The surface this antibody covers on the bacterial protein XisI has three parts: a hydrophobic stretch of helix, a loop where a tryptophan sits near acidic side chains, and a C-terminal segment rich in aromatic rings. In the starting Fv, the light chain lies against the helix, the heavy chain follows the C-terminal segment, and both reach the acidic loop. Every structure and every effect on binding described here is computed, not measured.

The target sequence: MDKRTKYRTLIKRILSDYAKLLSQAPYSKLDTEVISDEQSDNYMLIRVGWTEQGHARKPTLYVRIRNDKFWIEEDWTEDGIATDLLEAGVPNEDIVLAFHPPEMRQYTEFAVA

The starting design: VH: QVQLQESGPGLVKPSETLSLTCTVSGFKILDSKIHWVRQAPGKGLEWLGVIYGIDQEGYNTPFTSRLTISVDTSKNQFSLKLSSVTAADTAVYYCARPGQRGNVHWGQGTLVTVSS VL: EIVLTQSPDFQSVTPKEKVTITCRASQSAVIFLHWYQQKPDQSPKLLIKHASTLQSGIPSRFSGSGSGTDFTLTINSLEAEDAATYYCQQGNSPPYTFGQGTKLEIK

Residues are numbered sequentially along each chain, not by an antibody scheme. Each trial makes substitutions in the incumbent, the best design so far, and is compared with it.

Trial 1 combines heavy-chain D31L with light-chain H34N and Y96N, and computed binding goes down sharply. The aspartate, in CDR-H1, had hydrogen-bonded to the backbone of target E109, while both light-chain residues lay against target E78, the histidine adding a hydrogen bond. The variant cannot be placed reliably on the target, so losing these contacts is only a plausible explanation.

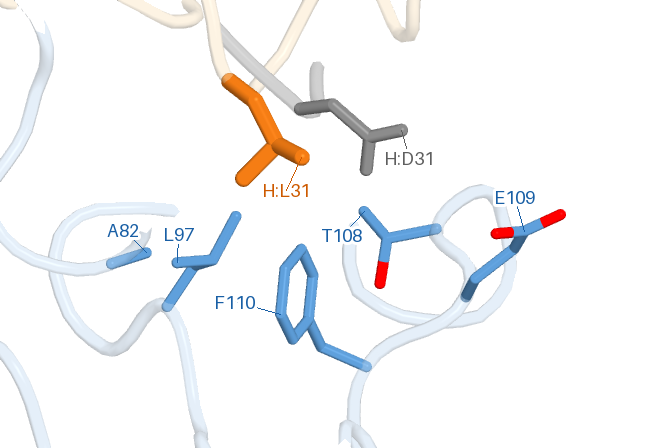
Heavy-chain D31L, with the old side chain gray, the new one orange, and target residues including T108, E109 and F110 blue. Dashes in these pictures mark polar contacts in a single prediction; the text counts only contacts that most of the models share.

Trial 2 makes heavy-chain G53S and Q56M in CDR-H2 and ranks far better. Where glycine only grazed target H100, serine rests against it and forms a hydrogen bond. Methionine keeps the glutamine's contact with target W76 and also reaches F99, a natural setting for a flexible, nonpolar side chain. Either substitution could account for the gain, and both pass into the new incumbent.

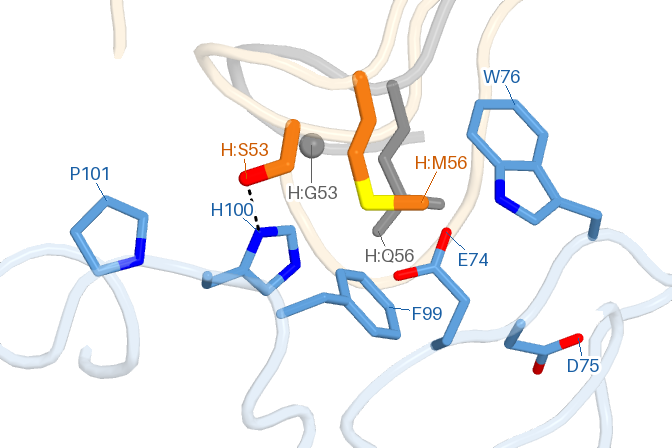
Heavy-chain G53S and Q56M beside target W76, F99 and H100.

With heavy-chain L30F and E57M plus light-chain V30M, trial 3 is much less likely to bind, by the model. Phenylalanine preserves the leucine's contacts with target H100, M104 and Y107, and heavy-chain position 57 gives up only a faint touch on target W76. The light-chain methionine trades target L21 for L22. These modest changes do not explain so large a drop.

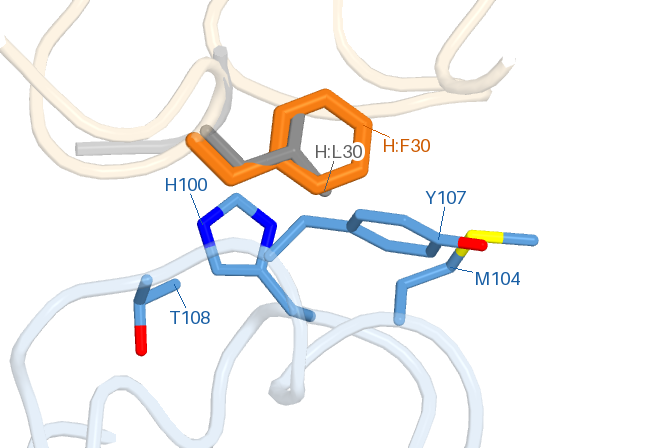
Heavy-chain L30F among target H100, M104, Y107 and T108.

Trial 4, heavy-chain D31L and I54F with light-chain F32L, is predicted to be strongly deleterious. It removes the aspartate that bonds to the target E109 backbone, enlarges a side chain fitted against target P101 and M104, and takes a ring away from target L21. No dependable bound structure emerges, as in the earlier trial containing D31L.

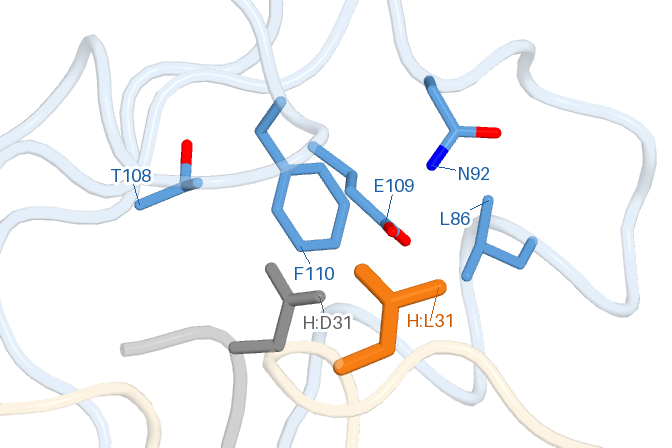
Heavy-chain D31L near target T108, E109 and F110.

Trial 5 brings heavy-chain Q100K and G102A together with light-chain V30L, and is predicted to be neutral. The two CDR-H3 positions have little contact with the target before or after. In CDR-L1, leucine leaves target L21 for L22 and Q24 while keeping A25, apparently an even exchange. The incumbent stays.

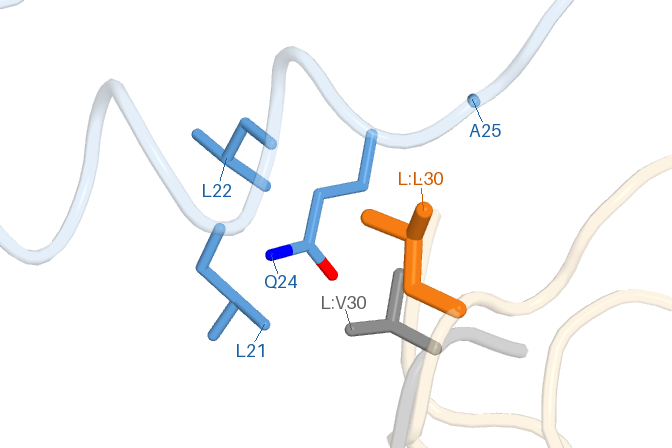
Light-chain V30L alongside target L21, L22, Q24 and A25.

In trial 6, heavy-chain Y52V and M56R and light-chain G91A leave computed binding about level. Valine settles against target W76 and F99, while arginine gives up W76, keeps F99 and forms a salt bridge with target E74. The light-chain alanine, like the glycine, only brushes target E78. Gains and losses may cancel, and nothing is carried forward.

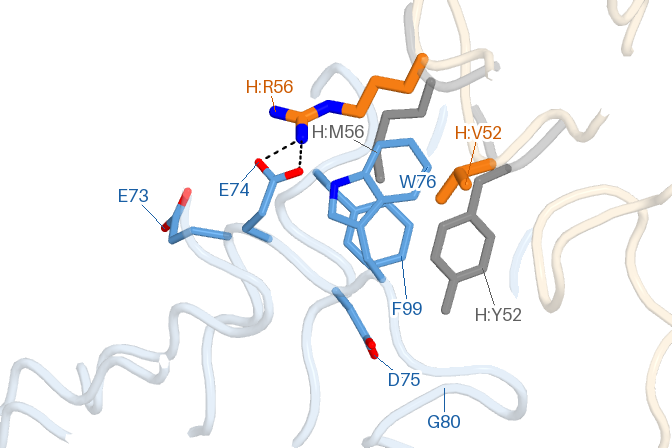
Heavy-chain Y52V and M56R with target E74, W76 and F99.

Trial 7 introduces heavy-chain I29L and I54V and light-chain N92L, which together are predicted to boost binding. Heavy-chain L29 restores a backbone-to-backbone hydrogen bond with target Y107 that the starting design had, perhaps by adjusting how CDR-H1 sits. The smaller valine still covers target P101 and M104, and light-chain L92 only skims target L22 and R47. All three join the incumbent, their separate contributions unknown.

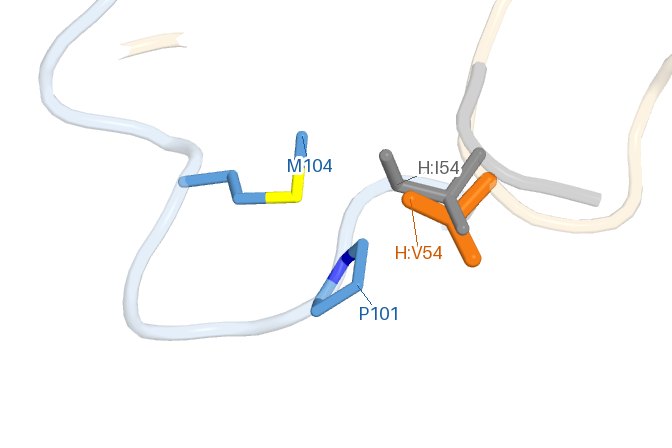
Heavy-chain I54V next to target P101 and M104.

Trial 8 makes heavy-chain E57T and P98L and light-chain K49Y, and the design ranks better. The framework lysine's salt bridge to target D79 disappears, and none of the new side chains makes substantial target contact. Instead, heavy-chain Q100 and R101 now hydrogen-bond to D79 through their backbones. The benefit may therefore be indirect, with CDR-H3 settling around that carboxylate. This design becomes the incumbent.

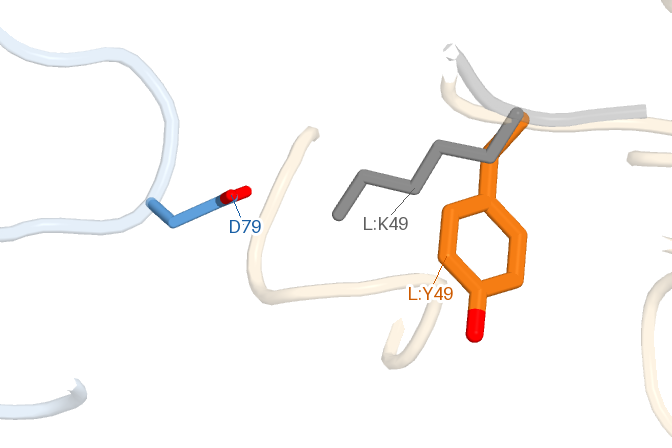
Light-chain K49Y and target D79.

Heavy-chain Y52L, M56R and L98P make up trial 9, which ranks about the same. Leucine at 52 touches target W76 as well as F99, and arginine again pairs with target E74. With proline back at 98, the CDR-H3 backbone bonds to target D79 vanish, suggesting that L98 supports them. The new contacts may offset that loss, and the incumbent is retained.

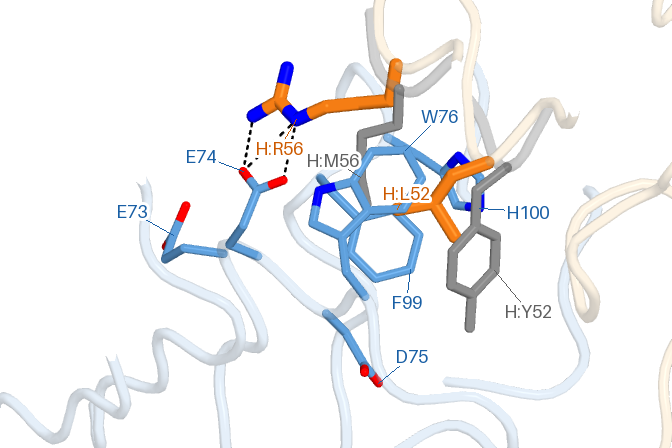
Heavy-chain Y52L and M56R near target E74, W76 and F99.

Trial 10 tests heavy-chain S53L, V54W and Q100K, and computed binding falls steeply. Leucine has no hydroxyl, so the serine's hydrogen bonds to target H100 and the F99 backbone are lost. The bulky tryptophan keeps target P101 but loses M104. Lysine preserves the backbone bond to target D79, which points to the CDR-H2 pair as the likelier cause.

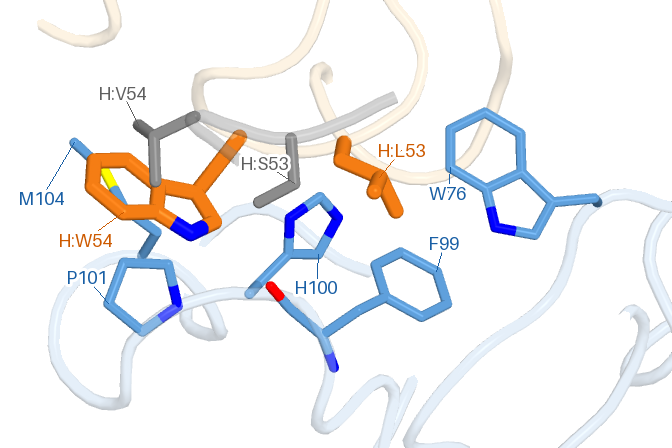
Heavy-chain S53L and V54W with target F99, H100, P101 and M104.

Trial 11 pairs heavy-chain M56K with light-chain V30Y and is predicted to diminish binding. Lysine exchanges target W76 for a salt bridge with E74, while tyrosine spreads across target L21, L22 and A25 and bonds to the L22 backbone. Their neighbours may pay for these additions: heavy-chain S53 loses its bond to the target F99 backbone, and light-chain S28 leaves target A25.

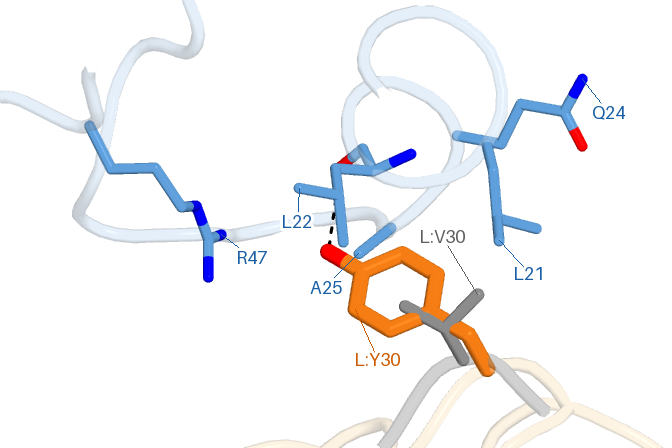
Light-chain V30Y beside target L21, L22 and A25.

Trial 12, with heavy-chain Y52S and light-chain H50R and P95A, ranks far worse. Serine loses the tyrosine's contact with target F99. Arginine in CDR-L2, despite its complementary charge, does not replace the histidine's hydrogen bond to target D79, and light-chain position 95 stays out of contact. The whole binder shifts, pulling heavy-chain K28 off target Y107, T108 and E109.

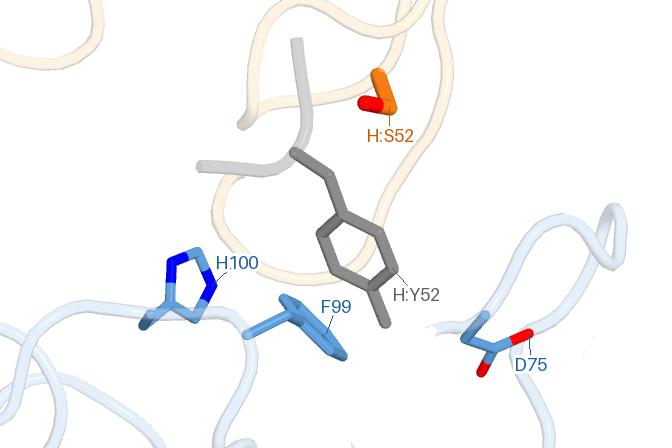
Heavy-chain Y52S near target D75, F99 and H100.

Light-chain V30F, F32K and G91Y, in trial 13, leave the design much less likely to bind, by the model. Light-chain F32 had spanned target Y18, L21 and E78, and lysine abandons these for a salt bridge with D79. The new phenylalanine keeps target L21. The tyrosine meets target E78 while light-chain H34 loses hold of it, so both lost packing and displacement could contribute.

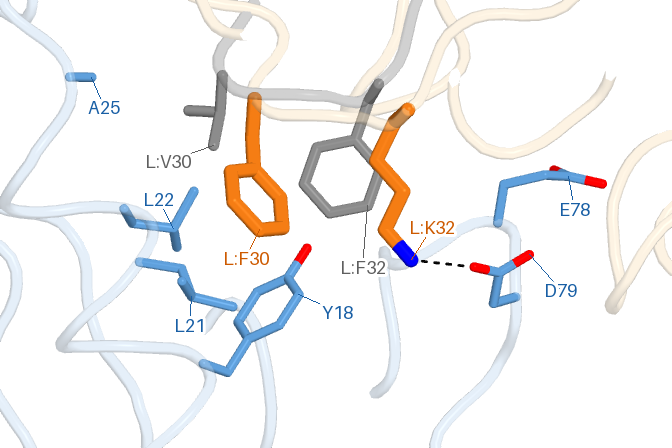
Light-chain V30F and F32K with target Y18, L21, E78 and D79.

Trial 14 combines heavy-chain L30Q and D31T with light-chain H50Y and is predicted to be highly deleterious. A polar amide replaces the leucine that nestled against target H100, M104 and Y107, and the side chains bonding to the target E109 backbone and to D79 both change. The modelled complex is too uncertain to show what the replacements do.

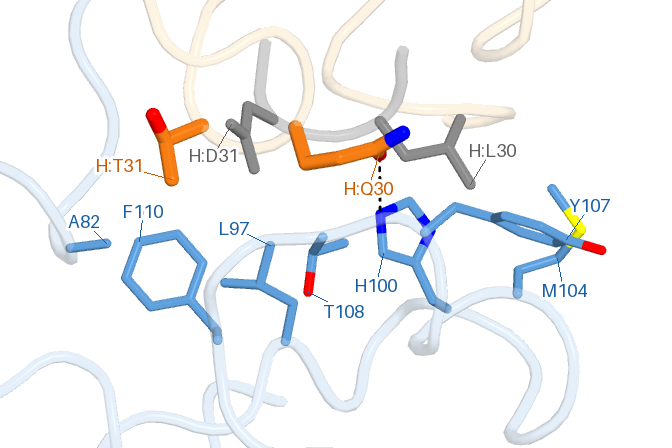
Heavy-chain L30Q and D31T among target H100, M104, Y107 and T108.

For trial 15, heavy-chain Y52V and G99Y, computed binding is essentially unchanged. Valine again touches target W76 and F99, and the new CDR-H3 tyrosine leans on target D79. Meanwhile heavy-chain R101 stops packing against D79 and light-chain H50 loses its bond there, so one contact seems simply to replace others. Neither substitution is kept.

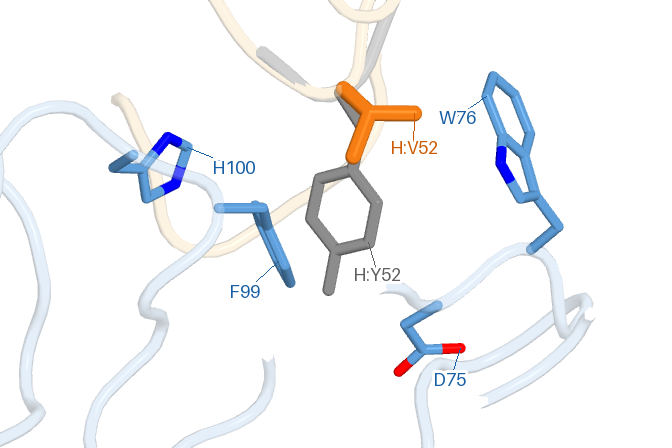
Heavy-chain Y52V beside target W76 and F99.

Trial 16 makes heavy-chain Y52F and Q100K, a pair predicted to be neutral. Without its hydroxyl, the ring at 52 contacts target W76 instead of F99. Position 100 bonds to target D79 through its backbone, which probably explains why lysine serves as well as glutamine. The incumbent stands.

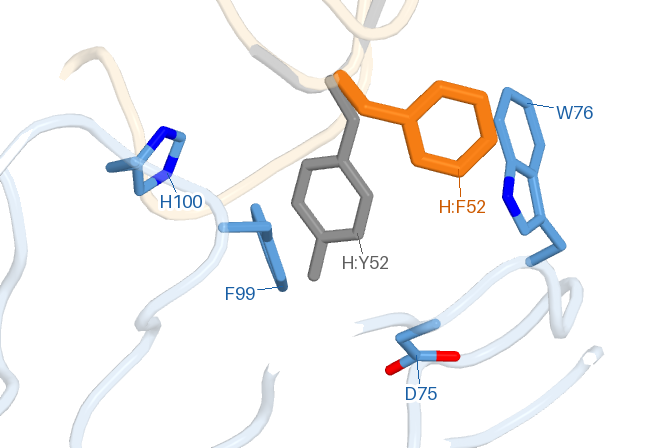
Heavy-chain Y52F with target D75, W76, F99 and H100.

Trial 17 introduces heavy-chain L30I and Y52I and light-chain F32I, and is predicted to diminish binding greatly. Heavy-chain I30 touches only target T108, losing the leucine's packing and its backbone bonds to H100 and Y107. Branching closer to the backbone may fit poorly here. Light-chain I32 keeps target L21 but loses Y18 and E78, while heavy-chain I52 makes the same contacts as the tolerated valine.

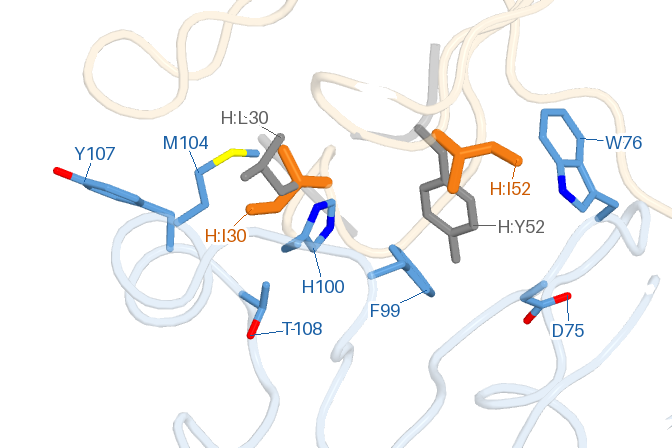
Heavy-chain L30I and Y52I near target W76, F99, H100, Y107 and T108.

Trial 18, heavy-chain D31I and M56F with light-chain F32K, ranks far worse. It removes the aspartate that bonds to the target E109 backbone, puts a rigid ring where methionine met target W76 and F99, and replaces the ring against target Y18 and L21 with a charge. With no trustworthy bound arrangement, their effects cannot be separated.

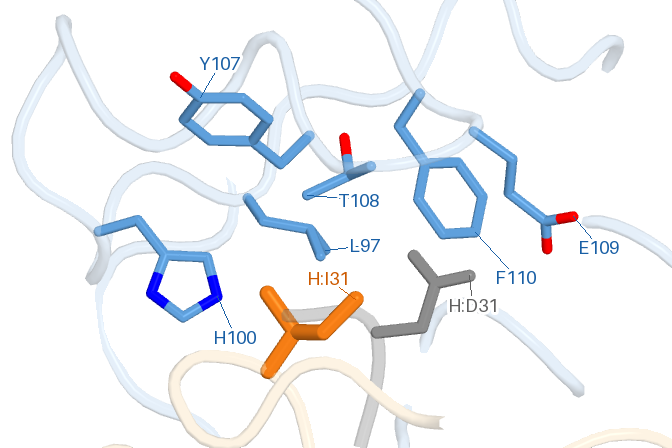
Heavy-chain D31I alongside target T108, E109 and F110.

The best design overall is the incumbent from trial 8, which ranks far better than the start and has a confidently predicted interface. It carries heavy-chain I29L, G53S, I54V, Q56M, E57T and P98L, with light-chain K49Y and N92L.

Its sequence: VH: QVQLQESGPGLVKPSETLSLTCTVSGFKLLDSKIHWVRQAPGKGLEWLGVIYSVDMTGYNTPFTSRLTISVDTSKNQFSLKLSSVTAADTAVYYCARLGQRGNVHWGQGTLVTVSS VL: EIVLTQSPDFQSVTPKEKVTITCRASQSAVIFLHWYQQKPDQSPKLLIYHASTLQSGIPSRFSGSGSGTDFTLTINSLEAEDAATYYCQQGLSPPYTFGQGTKLEIK

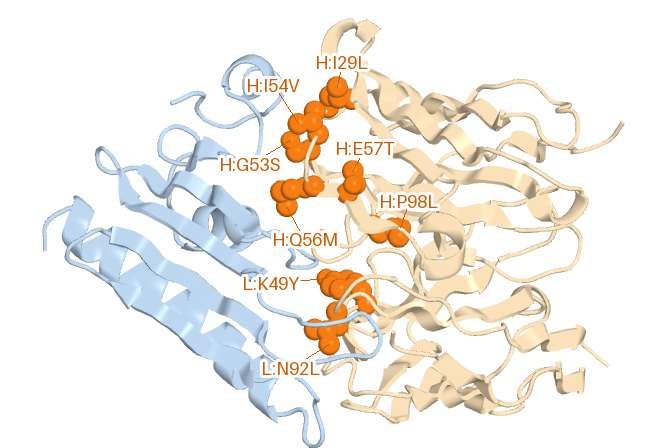
The final complex, with the target pale blue, the binder pale orange, and side chains that differ from the start as orange spheres.

Along the target's C-terminal segment, the predictions favor leucine at heavy-chain 30 and aspartate at 31. The aspartate sits close to the like-charged target E109 yet bonds to its backbone, and every variant replacing it lacks a reliable complex, although each carries other substitutions too. Around target W76 and F99 through M104, the preferred combination is a small hydrogen-bonding residue at heavy-chain 53, a compact aliphatic one at 54 and methionine at 56. Arginine at 56 appears tolerable, and heavy-chain 52 accepts several hydrophobic side chains.

At the acidic loop, the predictions favor hydrogen bonds: light-chain H34 to target E78, and light-chain H50 and the CDR-H3 backbone to target D79. Heavy-chain R101 adds salt bridges to target D79, D84 and E87. On the helix, the favored design keeps an aromatic ring at light-chain 32 against target Y18 and L21, and no trial enlarging light-chain V30 improves the ranking.

The changes to avoid, judging from substitutions made in groups, are bulk at heavy-chain 53 and 54, a small polar residue at heavy-chain 52, and positive charges added at the expense of existing packing or hydrogen bonds. Acidic as this surface is, a new salt bridge is no assurance of better predicted binding.